User: The target is the RNA polymerase sigma factor RpoE from Labilithrix luteola: MSEAYDIAAIFRSYGQFVYTMLRSLGVGASDVDDAFQEVFVVIHRRLATYEERGTLRSWVYGICVRVAKDFRRRASRTREIATDEVPETIDTMTPAEHLGEQQARRILYAILDELDDDKRAVFVLFELEGLPMQEVAASLGCPVQTAYSRLRAAREAVDAALDRLRARRDVK

The starting minibinder is: MSEIDKIIIAIIILIYFEPTLIAIANSGGDSDSDDVKEAIKIIKEAYDAIAKAYENGASPKELFKIGRKYRRKLR

Where do they meet?

Expert: The binder's first helix lies along a helical target surface that includes Ala104, Ile107, Leu108, Leu162 and Leu165, bordered by charged residues such as Arg105, Glu127, Asp159 and Arg169. Its third helix sits alongside. All structures and outcomes here are model predictions, not experimental results.

User: Does the binder mutation p.Arg71His impair binding?

Expert: Yes, predicted binding is impaired. Arg71, on the third helix, hydrogen-bonds to the backbone of target Glu127 and Leu128. Histidine only grazes target Gly130, probably because it is too short to reach those backbone atoms.

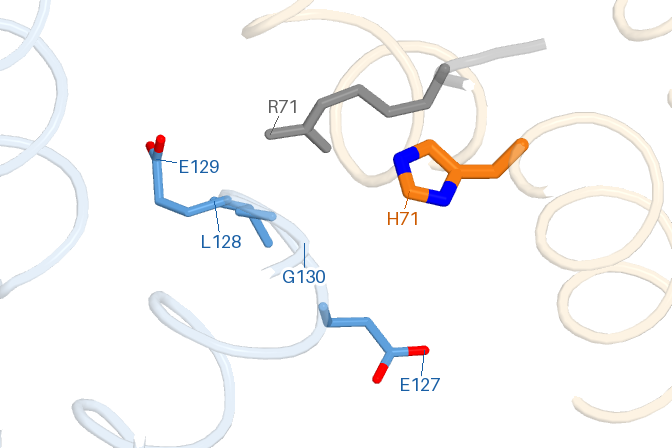
p.Arg71His beside target Glu127, Leu128 and Gly130, with the old side chain gray, the new one orange and target residues blue. Each close-up shows one of several predicted models, with close polar atoms joined by dashes; the text goes by what most predictions agree on, which may be fewer bonds.

User: What does p.Ile11Tyr do to affinity?

Expert: It lowers predicted affinity sharply. Ile11, on the first helix, nestles among target Ala104, Ile107, Leu108 and Leu162. With tyrosine the binder has no reliable placement, which suggests this nonpolar pocket cannot take a large ring with a hydroxyl.

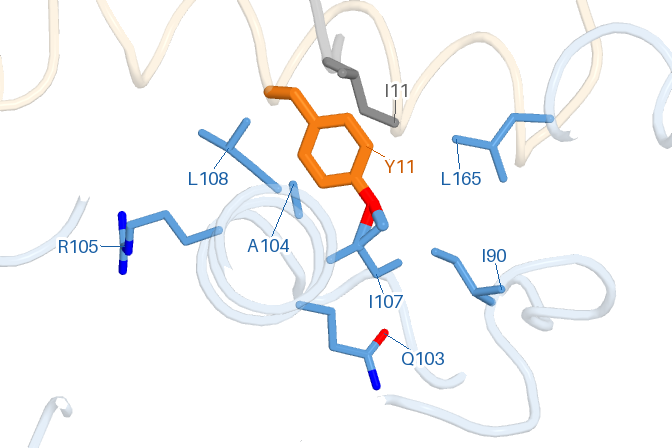
p.Ile11Tyr with target Ala104, Ile107 and Leu108.

User: I need a binder at least as good as the best design so far. Does p.Ile22Tyr clear that bar?

Expert: Yes, it is predicted to match it. Ile22, late in the first helix, just brushes target Thr20, while tyrosine rests against target Gln16. The position seems to have room for a ring without profiting from it, so isoleucine stays.

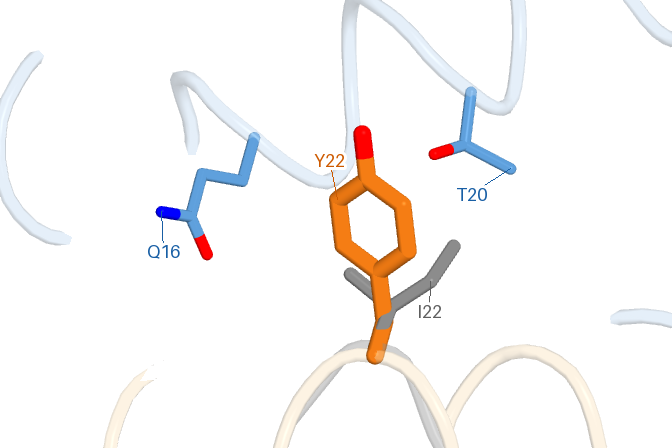
p.Ile22Tyr near target Gln16 and Thr20, with the old binder laid onto the new pose.

User: Comment on whether p.Phe64Trp favours or disfavours binding.

Expert: It disfavours predicted binding. Phe64, on the third helix, leans on target Leu162. Tryptophan instead meets target Val158 and hydrogen-bonds to Asp159. Meanwhile, binder Pro60 loses target Leu162 and binder Arg71 loses its bond to target Leu128, so the bulkier ring may be displacing its helix.

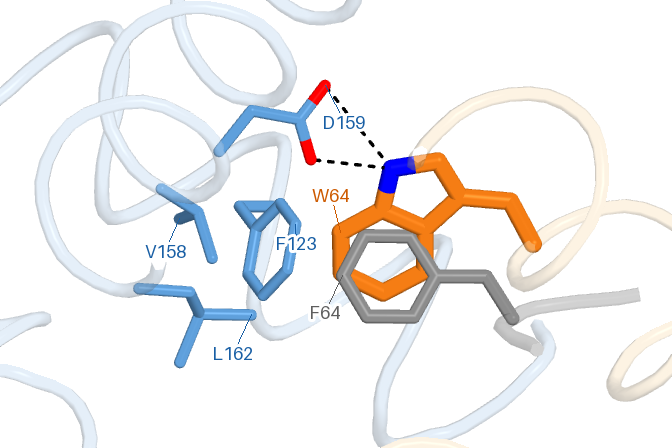
p.Phe64Trp with target Val158, Asp159 and Leu162.

User: Is the p.Phe64His variant a stronger or weaker binder than the best design so far?

Expert: Stronger, by prediction, and it becomes the best design so far. Histidine trades the contact with target Leu162 for a hydrogen bond to Asp159. Tryptophan makes that bond too, so the advantage probably lies in offering it from a compact ring that leaves neighbouring contacts intact.

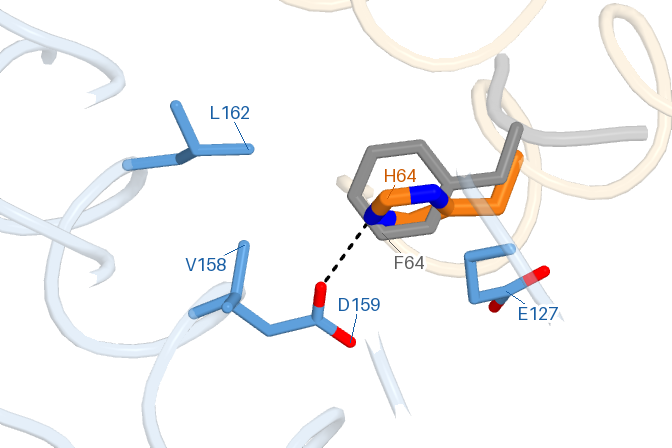
p.Phe64His with target Asp159 and Leu162.

User: Does p.Glu18Asp impair binding?

Expert: No, predicted binding is left intact. Glu18, on the first helix, forms a salt bridge with target Arg105. The shorter aspartate finds no lasting partner, and binder Ile22 slips off target Phe17. The bridge appears dispensable, but with nothing gained, Glu18 stays.

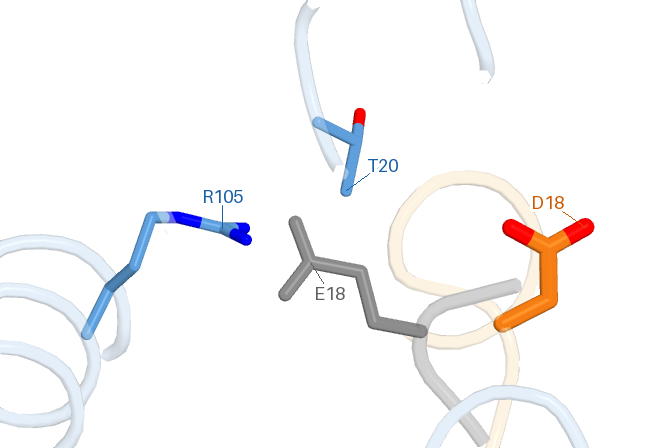
p.Glu18Asp with target Thr20 and Arg105.

User: What do p.Asp5Tyr, p.Ile15Lys and p.Glu18Arg together do to affinity?

Expert: They lower predicted affinity greatly, leaving no trustworthy pose. In the best design so far, Asp5 and Glu18 pair with target Arg169 and Arg105, and Ile15 sits against target Leu108, Phe123 and Leu128. The variant removes both acids and puts a charge at a greasy patch. Burying lysine is plausibly costly, but the mutations cannot be judged separately.

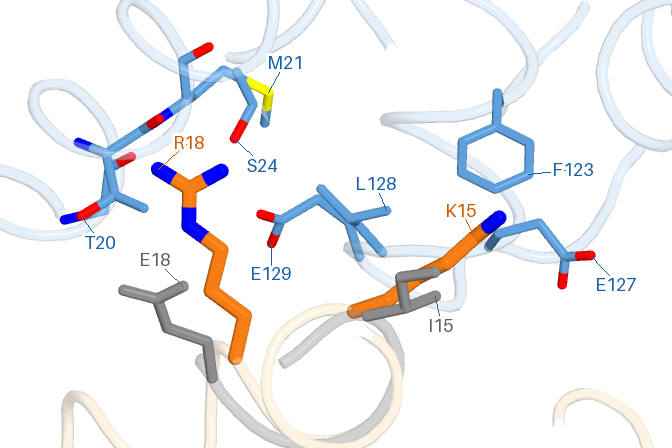
p.Ile15Lys and p.Glu18Arg near target Thr20, Phe123 and Leu128, with the variant laid onto the earlier design's pose.

User: Does a variant with p.Ile8Arg, p.Ile11Val and p.Glu18Ser at least equal the best design so far?

Expert: No, it is predicted to fall far short, and no dependable binding arrangement emerges. Binder Ile8 normally lies against target Leu165 and Arg166, where another arginine could be repelled. Valine offers less to fill the pocket around position 11, and serine cannot form a salt bridge with target Arg105. Any of these may contribute.

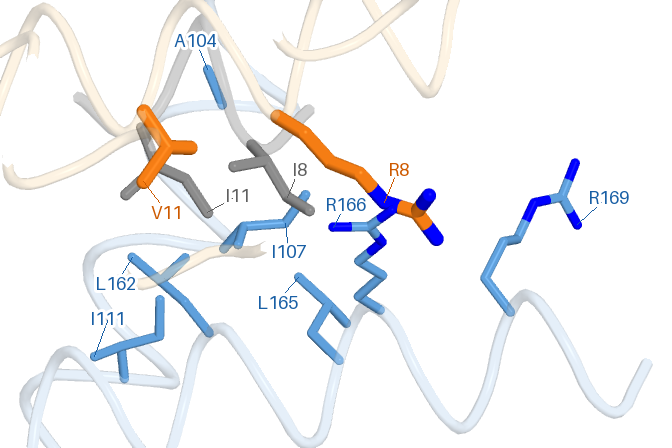
p.Ile11Val and p.Ile8Arg with target Ile107, Leu162, Leu165 and Arg166.

User: Do p.Ile7Met, p.Ile11Val and p.Ile15Val together favour or disfavour binding?

Expert: They strongly disfavour it in the model. On the first helix, Met7 keeps target Gln103 and Ile107 but loses Ala104, Val11 loses target Leu162, and Val15 loses target Leu108. Binder Ile12 picks up Leu162, evidently without compensating. All three replacements are nonpolar, so the combined result suggests that size and shape matter as well as greasiness.

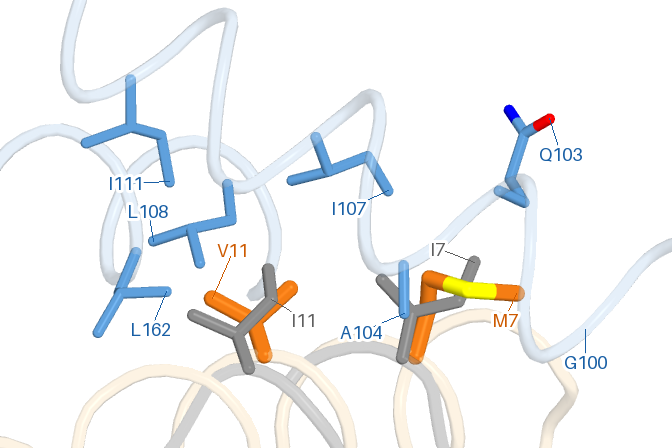
p.Ile11Val and p.Ile7Met with target Gln103, Ala104, Ile107 and Leu162.

User: Is p.Arg68Thr stronger or weaker than the best design so far?

Expert: Much weaker, as predicted. Arg68, on the third helix, forms a salt bridge with target Glu127, despite lying near the like-charged target Arg155. Threonine holds no steady contact, and binder Tyr16 also loses its hydrogen bond to Glu127. The long arginine seems to secure a small polar network that outweighs any repulsion.

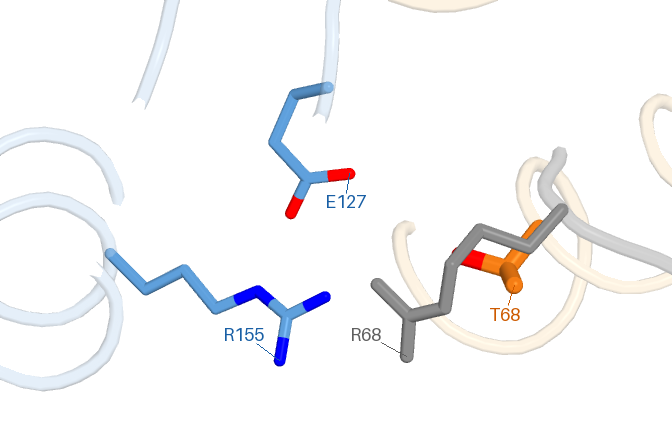
p.Arg68Thr with target Glu127 and Arg155.

User: Do p.Leu14Ile, p.Ile15Ala and p.Lys61Leu together impair binding?

Expert: Yes, predicted binding is severely impaired. Ile14 adds target Glu101 and Leu108 to leucine's contacts with Ala104 and Arg105, and binder position 61 only skims target Asp159 either way. Ala15, however, gives up target Phe123 and Leu128. Binder Arg71 also swaps its backbone bond to target Glu127 for a salt bridge with Glu129. A cavity at position 15 is a plausible cause, though it isn't isolated.

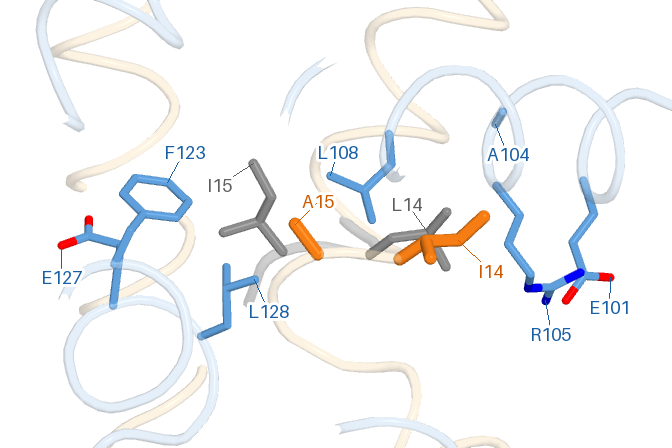
p.Leu14Ile and p.Ile15Ala with target Arg105, Leu108, Phe123 and Leu128.

User: What does p.Ser2Ala do to affinity?

Expert: Nothing meaningful; predicted affinity holds steady. Ser2, just before the first helix, has only a glancing contact with target Arg169. Alanine drops it, and binder Ile4 loses target Arg168. These fringe contacts seem to count for little, and serine is kept.

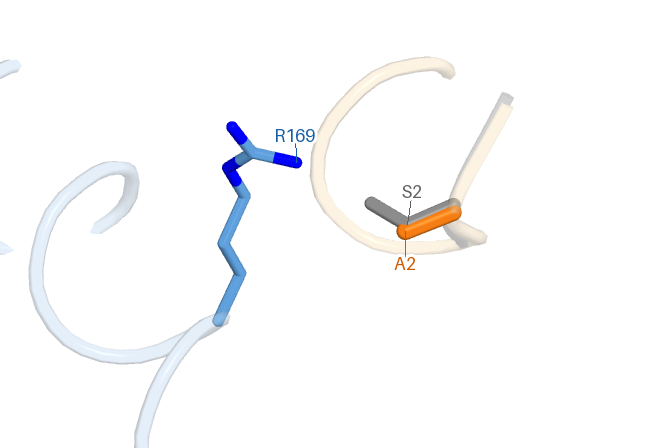
p.Ser2Ala with target Arg169.

User: Does the combination of p.Asn26Met, p.Lys52Glu and p.Pro60Val measure up to the best design so far?

Expert: Yes, it is predicted to surpass it, and all three mutations carry forward. At the end of the first helix, Asn26 scarcely reaches target Gln16, whereas Met26 settles against both Gln16 and Phe17. Position 52, on the second helix, has no steady target contact before or after. Val60, starting the third helix, keeps target Asp159 and Leu162 but loses Asp163. Methionine's added nonpolar contact is a reasonable explanation, although it is not tested alone.

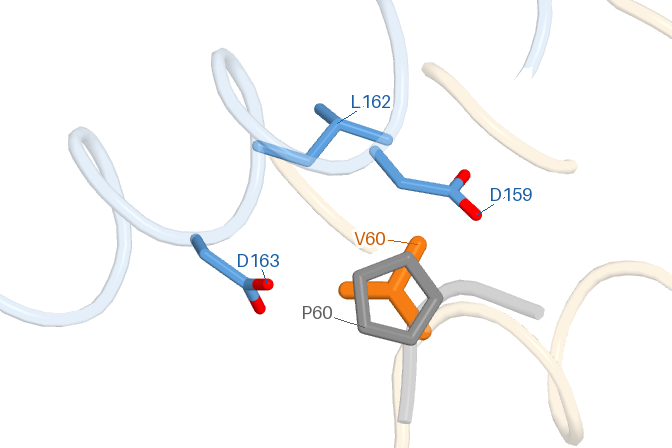
p.Pro60Val with target Asp159, Leu162 and Asp163.

User: Comment on whether p.Arg75Gln favours or disfavours binding.

Expert: It does neither in the prediction. This is the binder's last residue, and neither side chain engages the target steadily, so losing the charge probably goes unnoticed. Arg75 stays.

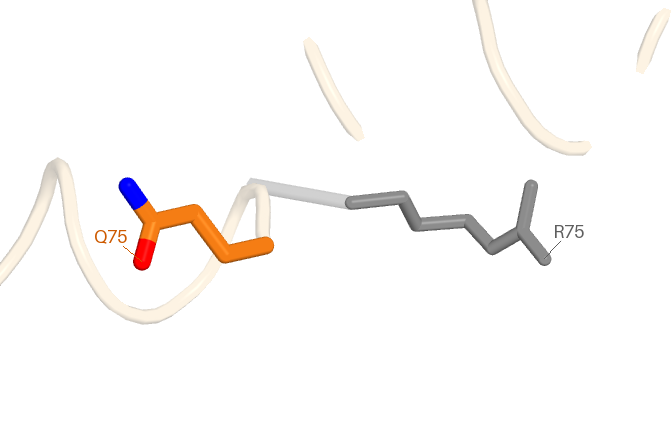
p.Arg75Gln, with no target residue close enough to be drawn.

User: Is a variant with p.Tyr16Gln, p.Glu18Gln and p.Val60Pro stronger or weaker than the best design so far?

Expert: It is predicted to be stronger, and all three are kept. Binder Gln16 preserves tyrosine's hydrogen bond to target Glu127 with less bulk. Gln18 still touches target Thr20 and replaces the salt bridge with hydrogen bonds to target Arg105 and Ser24. The restored Pro60 regains target Asp163. Binder Leu14 and Pro19 also gain target Leu108 and Leu128, respectively, hinting at a better-seated first helix. The credit belongs to the set.

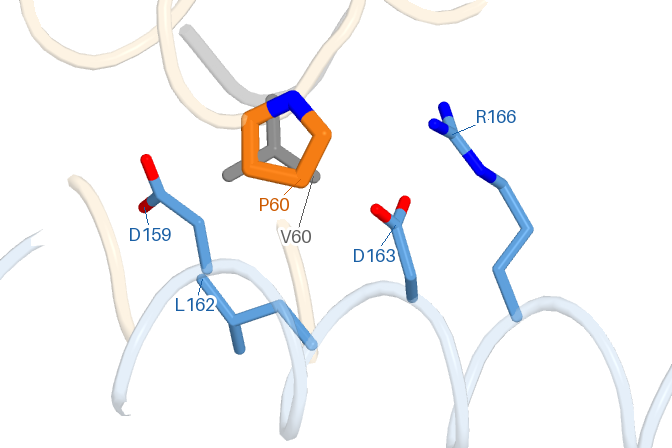
p.Val60Pro with target Asp159, Leu162 and Asp163.

User: Which design is best overall?

Expert: That last variant, with a confidently modelled interface and far better predicted binding than the start. It carries p.Tyr16Gln, p.Glu18Gln, p.Asn26Met, p.Lys52Glu and p.Phe64His.

Its sequence is: MSEIDKIIIAIIILIQFQPTLIAIAMSGGDSDSDDVKEAIKIIKEAYDAIAEAYENGASPKELHKIGRKYRRKLR

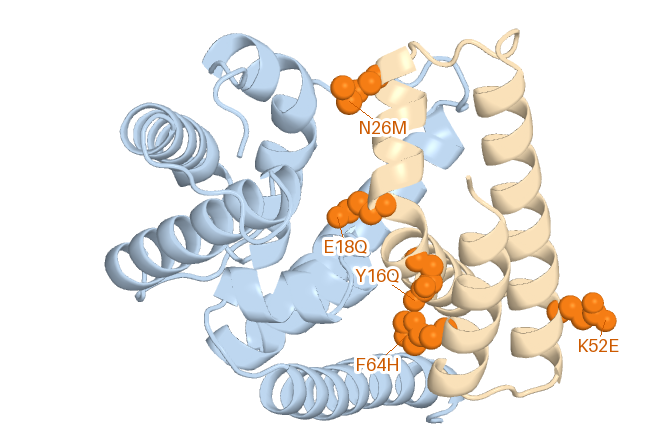
The final complex, with the target pale blue, the binder pale orange and side chains that differ from the start as orange spheres.

User: What does this target want from a binder?

Expert: The predictions favour a closely fitted nonpolar stripe on the binder's first helix: isoleucines at 7, 8, 11 and 15, with Leu14, covering target Ala104, Ile107, Leu108, Phe123, Leu128, Leu162 and Leu165.

Around it, they favour long arginines at binder positions 68 and 71, reaching the side chain and backbone of target Glu127, and a compact histidine at 64 for target Asp159. Glutamines at 16 and 18 and methionine at 26 belong to improved combinations, so their individual value is less certain. Binder positions 2, 18, 22 and 75 each tolerate the single substitution tried.

The predictions argue against tyrosine at 11, tryptophan at 64, shorter side chains at 68 or 71, and combinations that shrink the stripe's isoleucines or put charges in their place.